The target was the TnpV protein from Ruminococcus.

Target sequence: MILKSEKRFYDDKEKKYKQPLCEFDTENLIVTDTDSSTGASTQNSFVSVYIRRYIPYMLERNPDKLQELVNQGEIYSYLLKLETRAKDAEFDQIEKWLASDKEYLLAVKNDDFMKRTQLYNAFQEQARELILDSIIFV

Starting minibinder sequence: MLNNKNLTKKERRVLFKFEIAKDYLLIILSSVDGLGDDEIDEIYNIVVNKAEKVVEEYLKSKDNDAELFFIALLIFMISEAIKEIKERQ

Backbone model:
């Protein structure tokens, strides 16, 4: 499903309207923005679990918000800020846990790379669940 | 060169991901049949040295997508490890 802005690029040379100024492909998570003066387009995409989970959630709960952001040409900046906030919170939480977890610190001391990786993955999973519930599914 | 005591948020995140990537490399090398401990250490050091240069160049860039970079770094490190393994067969 592609959300399209109401405003379109007007090509002065061809004297006609062309593509929407903003398009958001909600399945592939691709934002296409067109400069209203030059017609030049840029594409930006998202791959994080946070945006991958946020978009289906919002399409079910409040699709009009996503459409309004697309109409305003603000969908990319909005999603980028949300993604950055979520990734920063995830990293901060993982860093905090790993700095004080006795089992992890012992695995570091013993150079037990298998155990370090197992604990990191467990903490990352826990942090992602916490951040999804606190920042994404609100 | 730069003050490492005052690492930016990007630098802390990327360097932490690099440590995790090095652990994944060790897991992979340890699972390869026919590699002795000395060969694992040699390949690990070669690949890590090359990866350090990639990390340094990424840190100089303006890109802030550390998760996508981490995936690319893993792919790079695995590819270099395969190359080194093949040269020893």
């Amino acid at each position: 499903m592609i959300l399209k802005s109401e405003k379109r690029f007007y090509d002065d040379k061809e004297k006609k309207y062309k593509q929407p100024l903003c398009e958001f492909d909600t399945e592939n998570l691709i934002v296409t923005d067109t400069d209203s003066s030059t017609g030049a387009s840029t594409q930006n995409s998202f791959v994080s679990v946070y945006i991958r989970r946020y978009i289906p959630y919002m399409l079910e709960r409040n699709p009009d918000k996503l459409q309004e952001l697309v109409n305003q040409g603000e969908i990319y900046s909005y999603l980028l800020k949300l993604e950055t906030r979520a990734k920063d919170a995830e990293f901060d939480q993982i860093e905090k846990w790993l700095a004080s977890d006795k089992e992890y610190l012992l695995a570091v001391k013993n150079d037990d790379f298998m155990k370090r990786t197992q604990l990191y993955n467990a903490f990352q999973e826990q942090a992602r669940e916490l951040i999804l519930d606190s920042i994404i599914f609100v | 060169m730069l003050n490492n005591k005052n690492l930016t948020k990007k630098e802390r995140r990327v360097l932490f991901k690099f440590e995790i990537a090095k652990d994944y490399l060790l897991i992979i090398l340890s699972s390869v049949d026919g590699l002795g401990d000395d060969e694992i250490d040699e390949i690990y050091n070669i690949v890590v040295n090359k990866a350090e240069k990639v990390v340094e160049e990424y840190l100089k860039s303006k890109d802030n997508d550390a998760e996508l970079f981490f995936i690319a770094l893993l792919i790079f490190m695995i590819s270099e490890a395969i190359k080194e393994i093949k040269e020893r067969q």

All structures and binding changes described here were predicted by a computational model, and none was observed in an experiment.

The first variant changed R to L at position 13, in the binder's first helix, where the arginine formed a salt bridge with target D88 and lay against target F91. It ranked far lower than the start. The model could not place it reliably on the target, perhaps because leucine was too small to cover the surface that arginine reached.

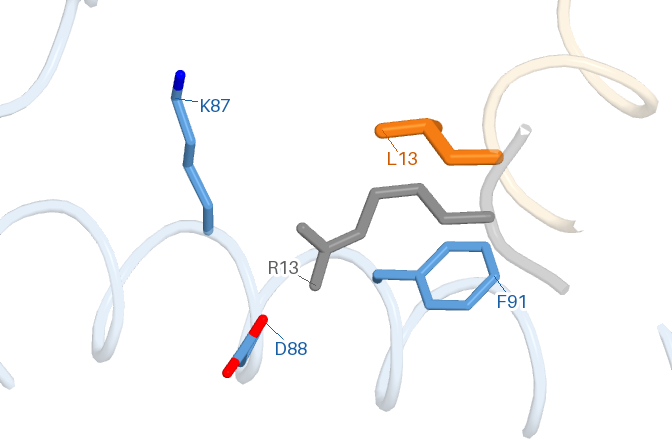
R to L at position 13, with the old side chain in gray, the new one in orange and target K87, D88 and F91 in blue. Throughout, dashed lines are the polar contacts of just the one model drawn; the text goes by what most predictions agree on, which may be fewer bonds.

Binder L26 rested against the ring of target F113, and the next mutation was L to G at position 26. This variant ranked lower than the start and had no dependable bound arrangement. Glycine has no side chain and tends to loosen helices, so either lost hydrophobic contact or added flexibility could have been responsible.

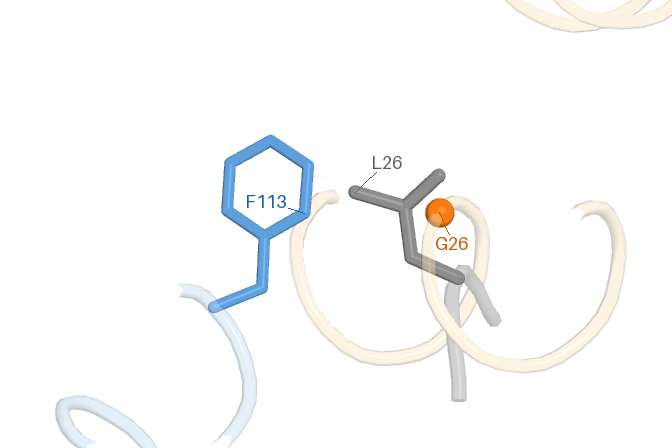
L to G at position 26, beside target F113.

R to K at position 12 replaced an arginine that formed a salt bridge with target E95. The ranking hardly moved, and the starting design remained the current lead. The lysine only grazed target F91 and E95, which suggested that this salt bridge contributed little, at least while a positive charge stayed nearby.

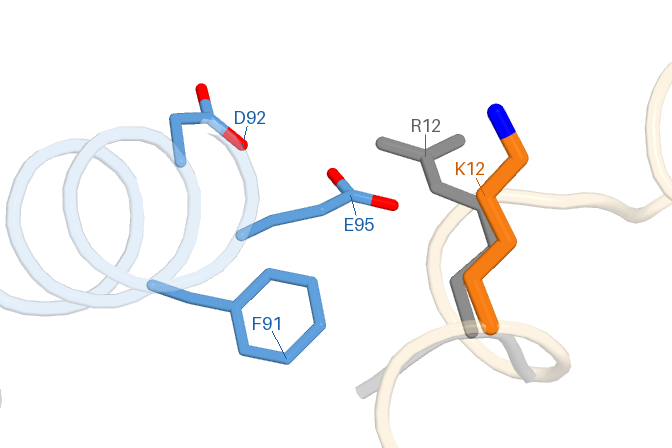
R to K at position 12, with target F91, D92 and E95.

The mutation D to F at position 23 altered a residue that touched target F113 and paired with the positive charge of target R116. The variant ranked far below the current lead. No trustworthy complex emerged, and a likely reason was that a bulky, uncharged ring could not stand in for a small acid beside R116.

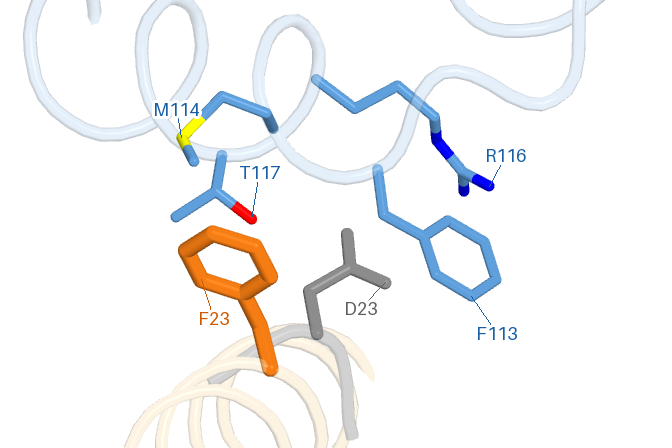
D to F at position 23, among target F113, M114, R116 and T117.

In the binder's third helix, E to D at position 67 shortened a side chain that had no consistent contact with the target. This variant ranked higher and became the current lead. D67 lay against target K87 and formed a salt bridge with it, so the shorter acid probably held the same charge in a more useful place.

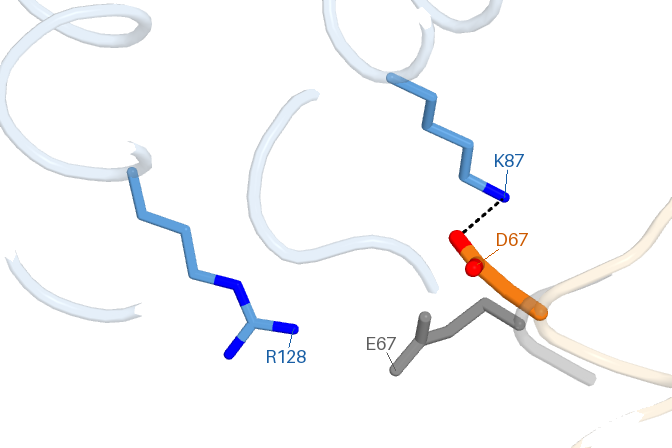
E to D at position 67, with target K87 and R128.

Back in the first helix, I to V at position 20 trimmed a residue that leaned on target Y120. The result ranked higher, and the mutation was kept. Valine touched the same tyrosine, so the contacts did not explain the gain.

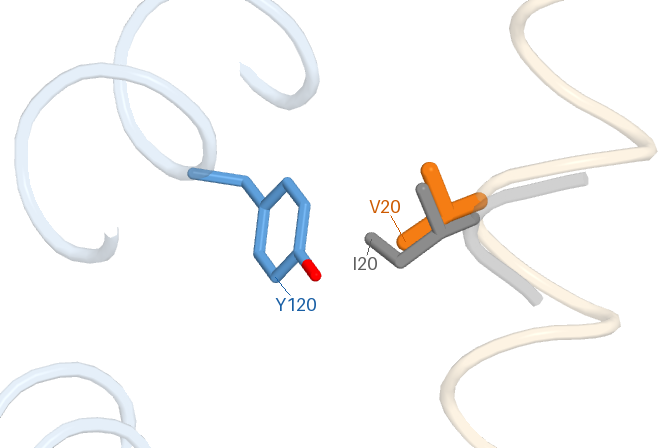
I to V at position 20, next to target Y120.

Binder Y24 sat against target T117 and hydrogen-bonded to target N121. With Y to K at position 24, the design ranked about level with the current lead, which kept its tyrosine. Lysine made only glancing contact with those target residues, suggesting that the tyrosine's interactions were not essential.

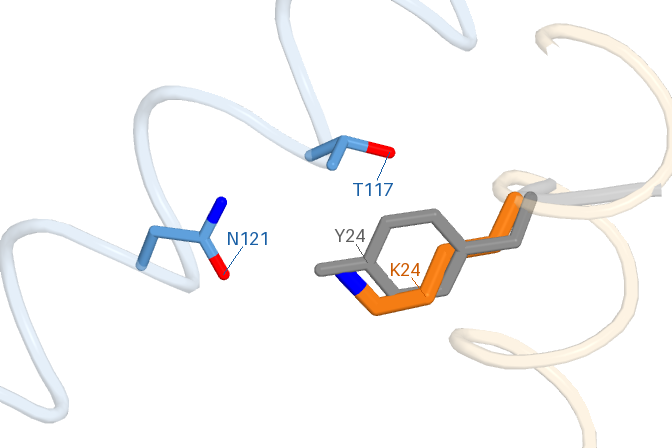
Y to K at position 24, with target T117 and N121.

Next came F to L at position 16, where the current lead's phenylalanine contacted target L98 and Y120. The variant ranked higher and took over as the current lead. Leucine retained those partners and also met target F91, while binder R12 settled against target E95. A smaller, still hydrophobic side chain may have fitted this nonpolar patch more comfortably than a rigid ring.

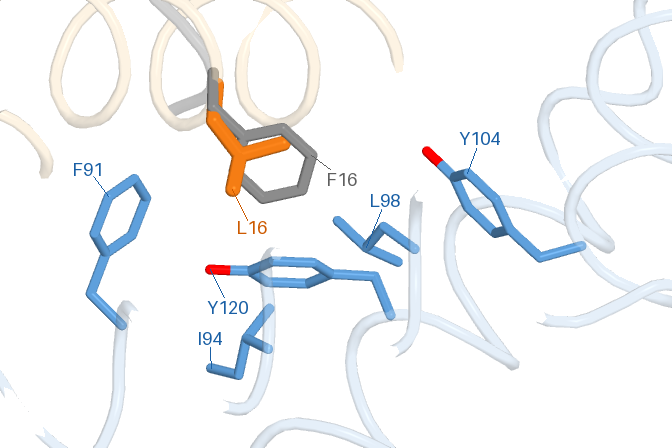
F to L at position 16, with target F91, I94, L98, Y104 and Y120.

S to Y at position 30 replaced a serine that only brushed target F113. The design ranked higher with this mutation, which was carried forward. Tyrosine pressed against F113, probably because its large ring could reach and cover an aromatic surface that serine left exposed.

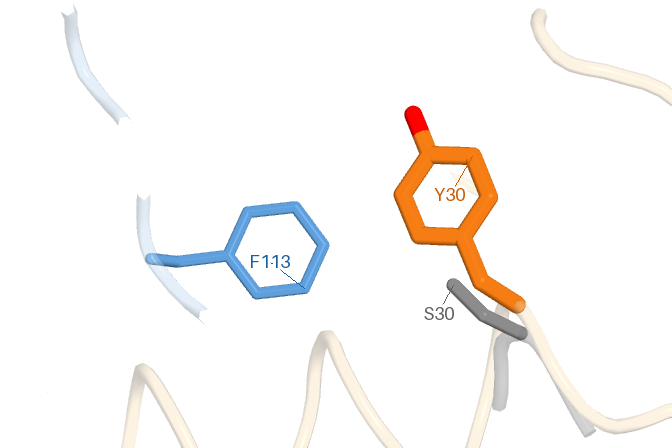
S to Y at position 30, beside target F113.

Another variant carried L to V at position 26, where the leucine still touched target F113. It ranked lower and was set aside. Valine also contacted F113, while elsewhere binder R13 gained contact with target K87 and binder R12 lost contact with target F91. The shorter, beta-branched residue may have shifted how the helix sat, and together with the glycine result it suggested a preference for leucine's reach or helix-forming tendency.

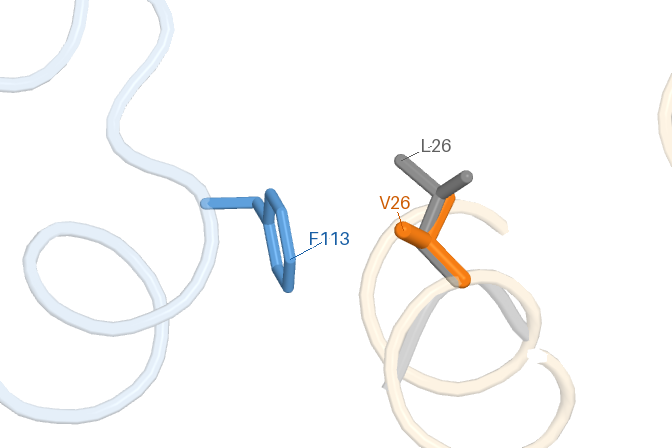
L to V at position 26, next to target F113.

In the current lead, binder R13 hydrogen-bonded to the backbone of target K87 as well as engaging target D88 and F91. Changing R to T at position 13 sent the design far lower in the ranking, and its placement on the target was uncertain. Like leucine, threonine probably lacked the size to span this site.

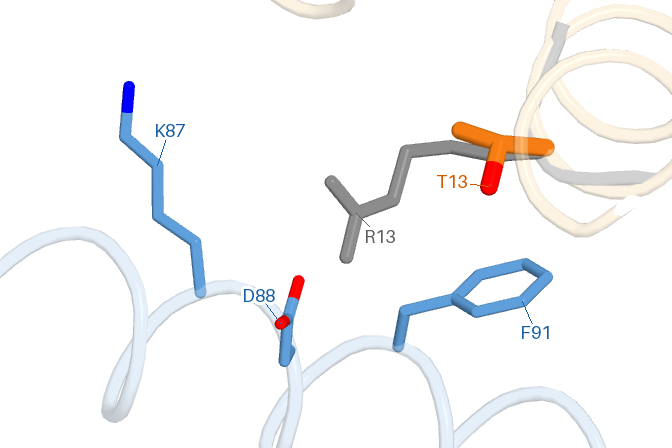
R to T at position 13, with the variant overlaid on the earlier design's pose near target K87, D88 and F91.

K to Y at position 17 exchanged a lysine that hydrogen-bonded to target Y120. This variant ranked higher and became the current lead. The new tyrosine scarcely met Y120, although binder D67 regained close contact with target K87. The local contacts offered no clear explanation, and the benefit may have been indirect.

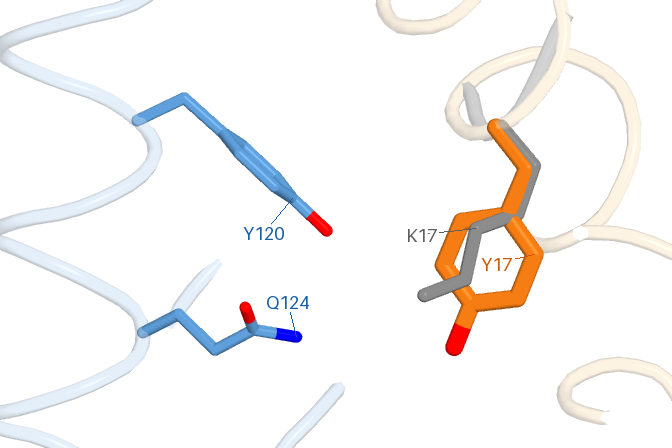
K to Y at position 17, with target Y120 and Q124.

Binder K9 lay along target F91 and formed a salt bridge with target D92. The variant with K to N at position 9 ranked far lower, and the model found no convincing way to seat it. Asparagine is short and neutral, so it presumably supplied neither the hydrocarbon stretch for F91 nor the charge for this acidic region.

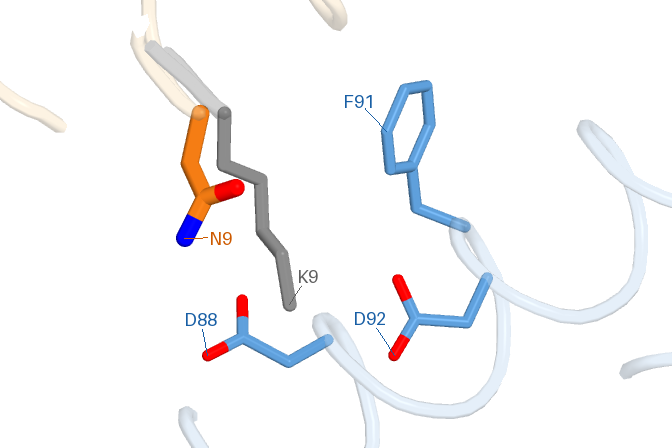
K to N at position 9, with the variant overlaid on the earlier design's pose near target D88, F91 and D92.

L to G at position 16 changed the residue nestled among target F91, L98 and Y120. This design fell far below the current lead and gave no reliable complex. Although leucine had outranked the larger phenylalanine, removing the side chain altogether probably left the hydrophobic patch unfilled and may have destabilized the helix.

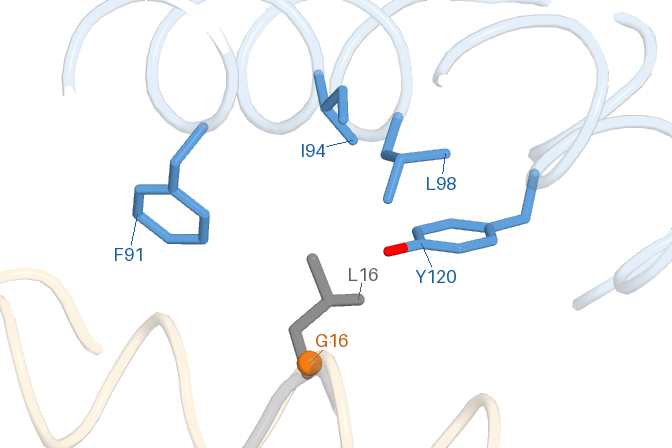
L to G at position 16, with the variant overlaid on the earlier design's pose near target F91, I94, L98 and Y120.

With R to W at position 13, an aromatic residue replaced the arginine that engaged target D88, F91 and the backbone of K87. The variant ranked about the same as the current lead and was not adopted. Tryptophan lay against K87, D88 and F91, while binder K9 gained a salt bridge with D88 and binder R12 lost its contact with F91. The broad ring, perhaps helped by that new charge pairing, seemed to compensate for the arginine.

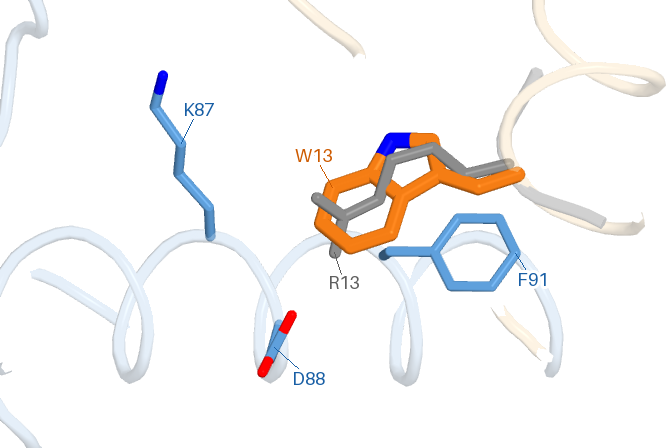
R to W at position 13, with target K87, D88 and F91.

R to N at position 13 put an amide in place of the same arginine, with its contacts to target K87, D88 and F91. The variant ranked far lower. The binder adopted a different pose, in which N13 had no lasting contact with the target. This fitted the inference that the position needed a large side chain, and that polarity alone was insufficient.

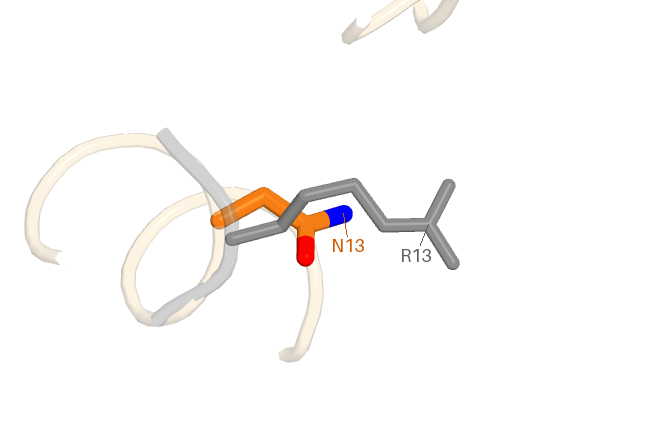
R to N at position 13, with the previous binder overlaid on the variant's pose.

The best design overall combined E to D at position 67, I to V at position 20, F to L at position 16, S to Y at position 30 and K to Y at position 17. It ranked far higher than the start, and its interface was predicted with confidence.

Final minibinder sequence: MLNNKNLTKKERRVLLYFEVAKDYLLIILYSVDGLGDDEIDEIYNIVVNKAEKVVEEYLKSKDNDADLFFIALLIFMISEAIKEIKERQ

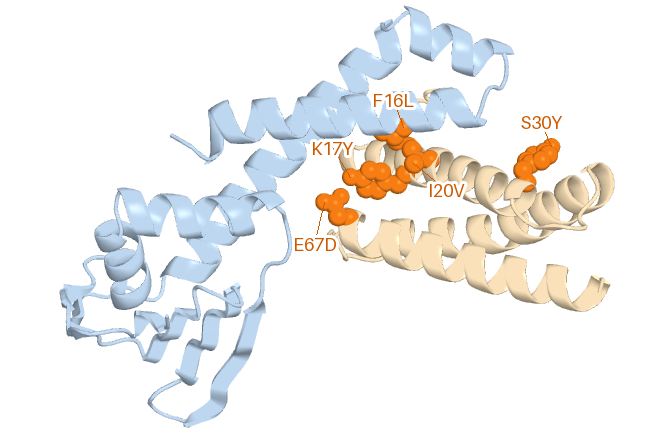
The whole final complex, with the target in pale blue, the binder in pale orange and the side chains that differ from the start as orange spheres.

The predictions favored a binder that laid its first helix across the target's aromatic residues F91, Y120 and F113, with complementary charges alongside. Near target F91, D88 and D92, they favored a long, positive lysine at binder position 9 and a large side chain at position 13, either arginine or tryptophan. In the middle, moderately sized hydrophobic residues did best, with binder L16 against target F91, L98 and Y120, and binder V20 against Y120. Around target F113, the preferred binder residues were L26, an aromatic Y30 and an acidic D23 that paired with target R116. Binder I27 also contacted this patch but was never varied.

Elsewhere on the binder, the predictions preferred a short acid at position 67, facing target K87, and tyrosine at position 17 for reasons that stayed unclear. Positions 12 and 24 each tolerated lysine. The mutations to avoid, as far as predicted binding went, were those that put leucine, threonine or asparagine at position 13, asparagine at position 9, phenylalanine at position 23, glycine at position 16, or glycine or valine at position 26.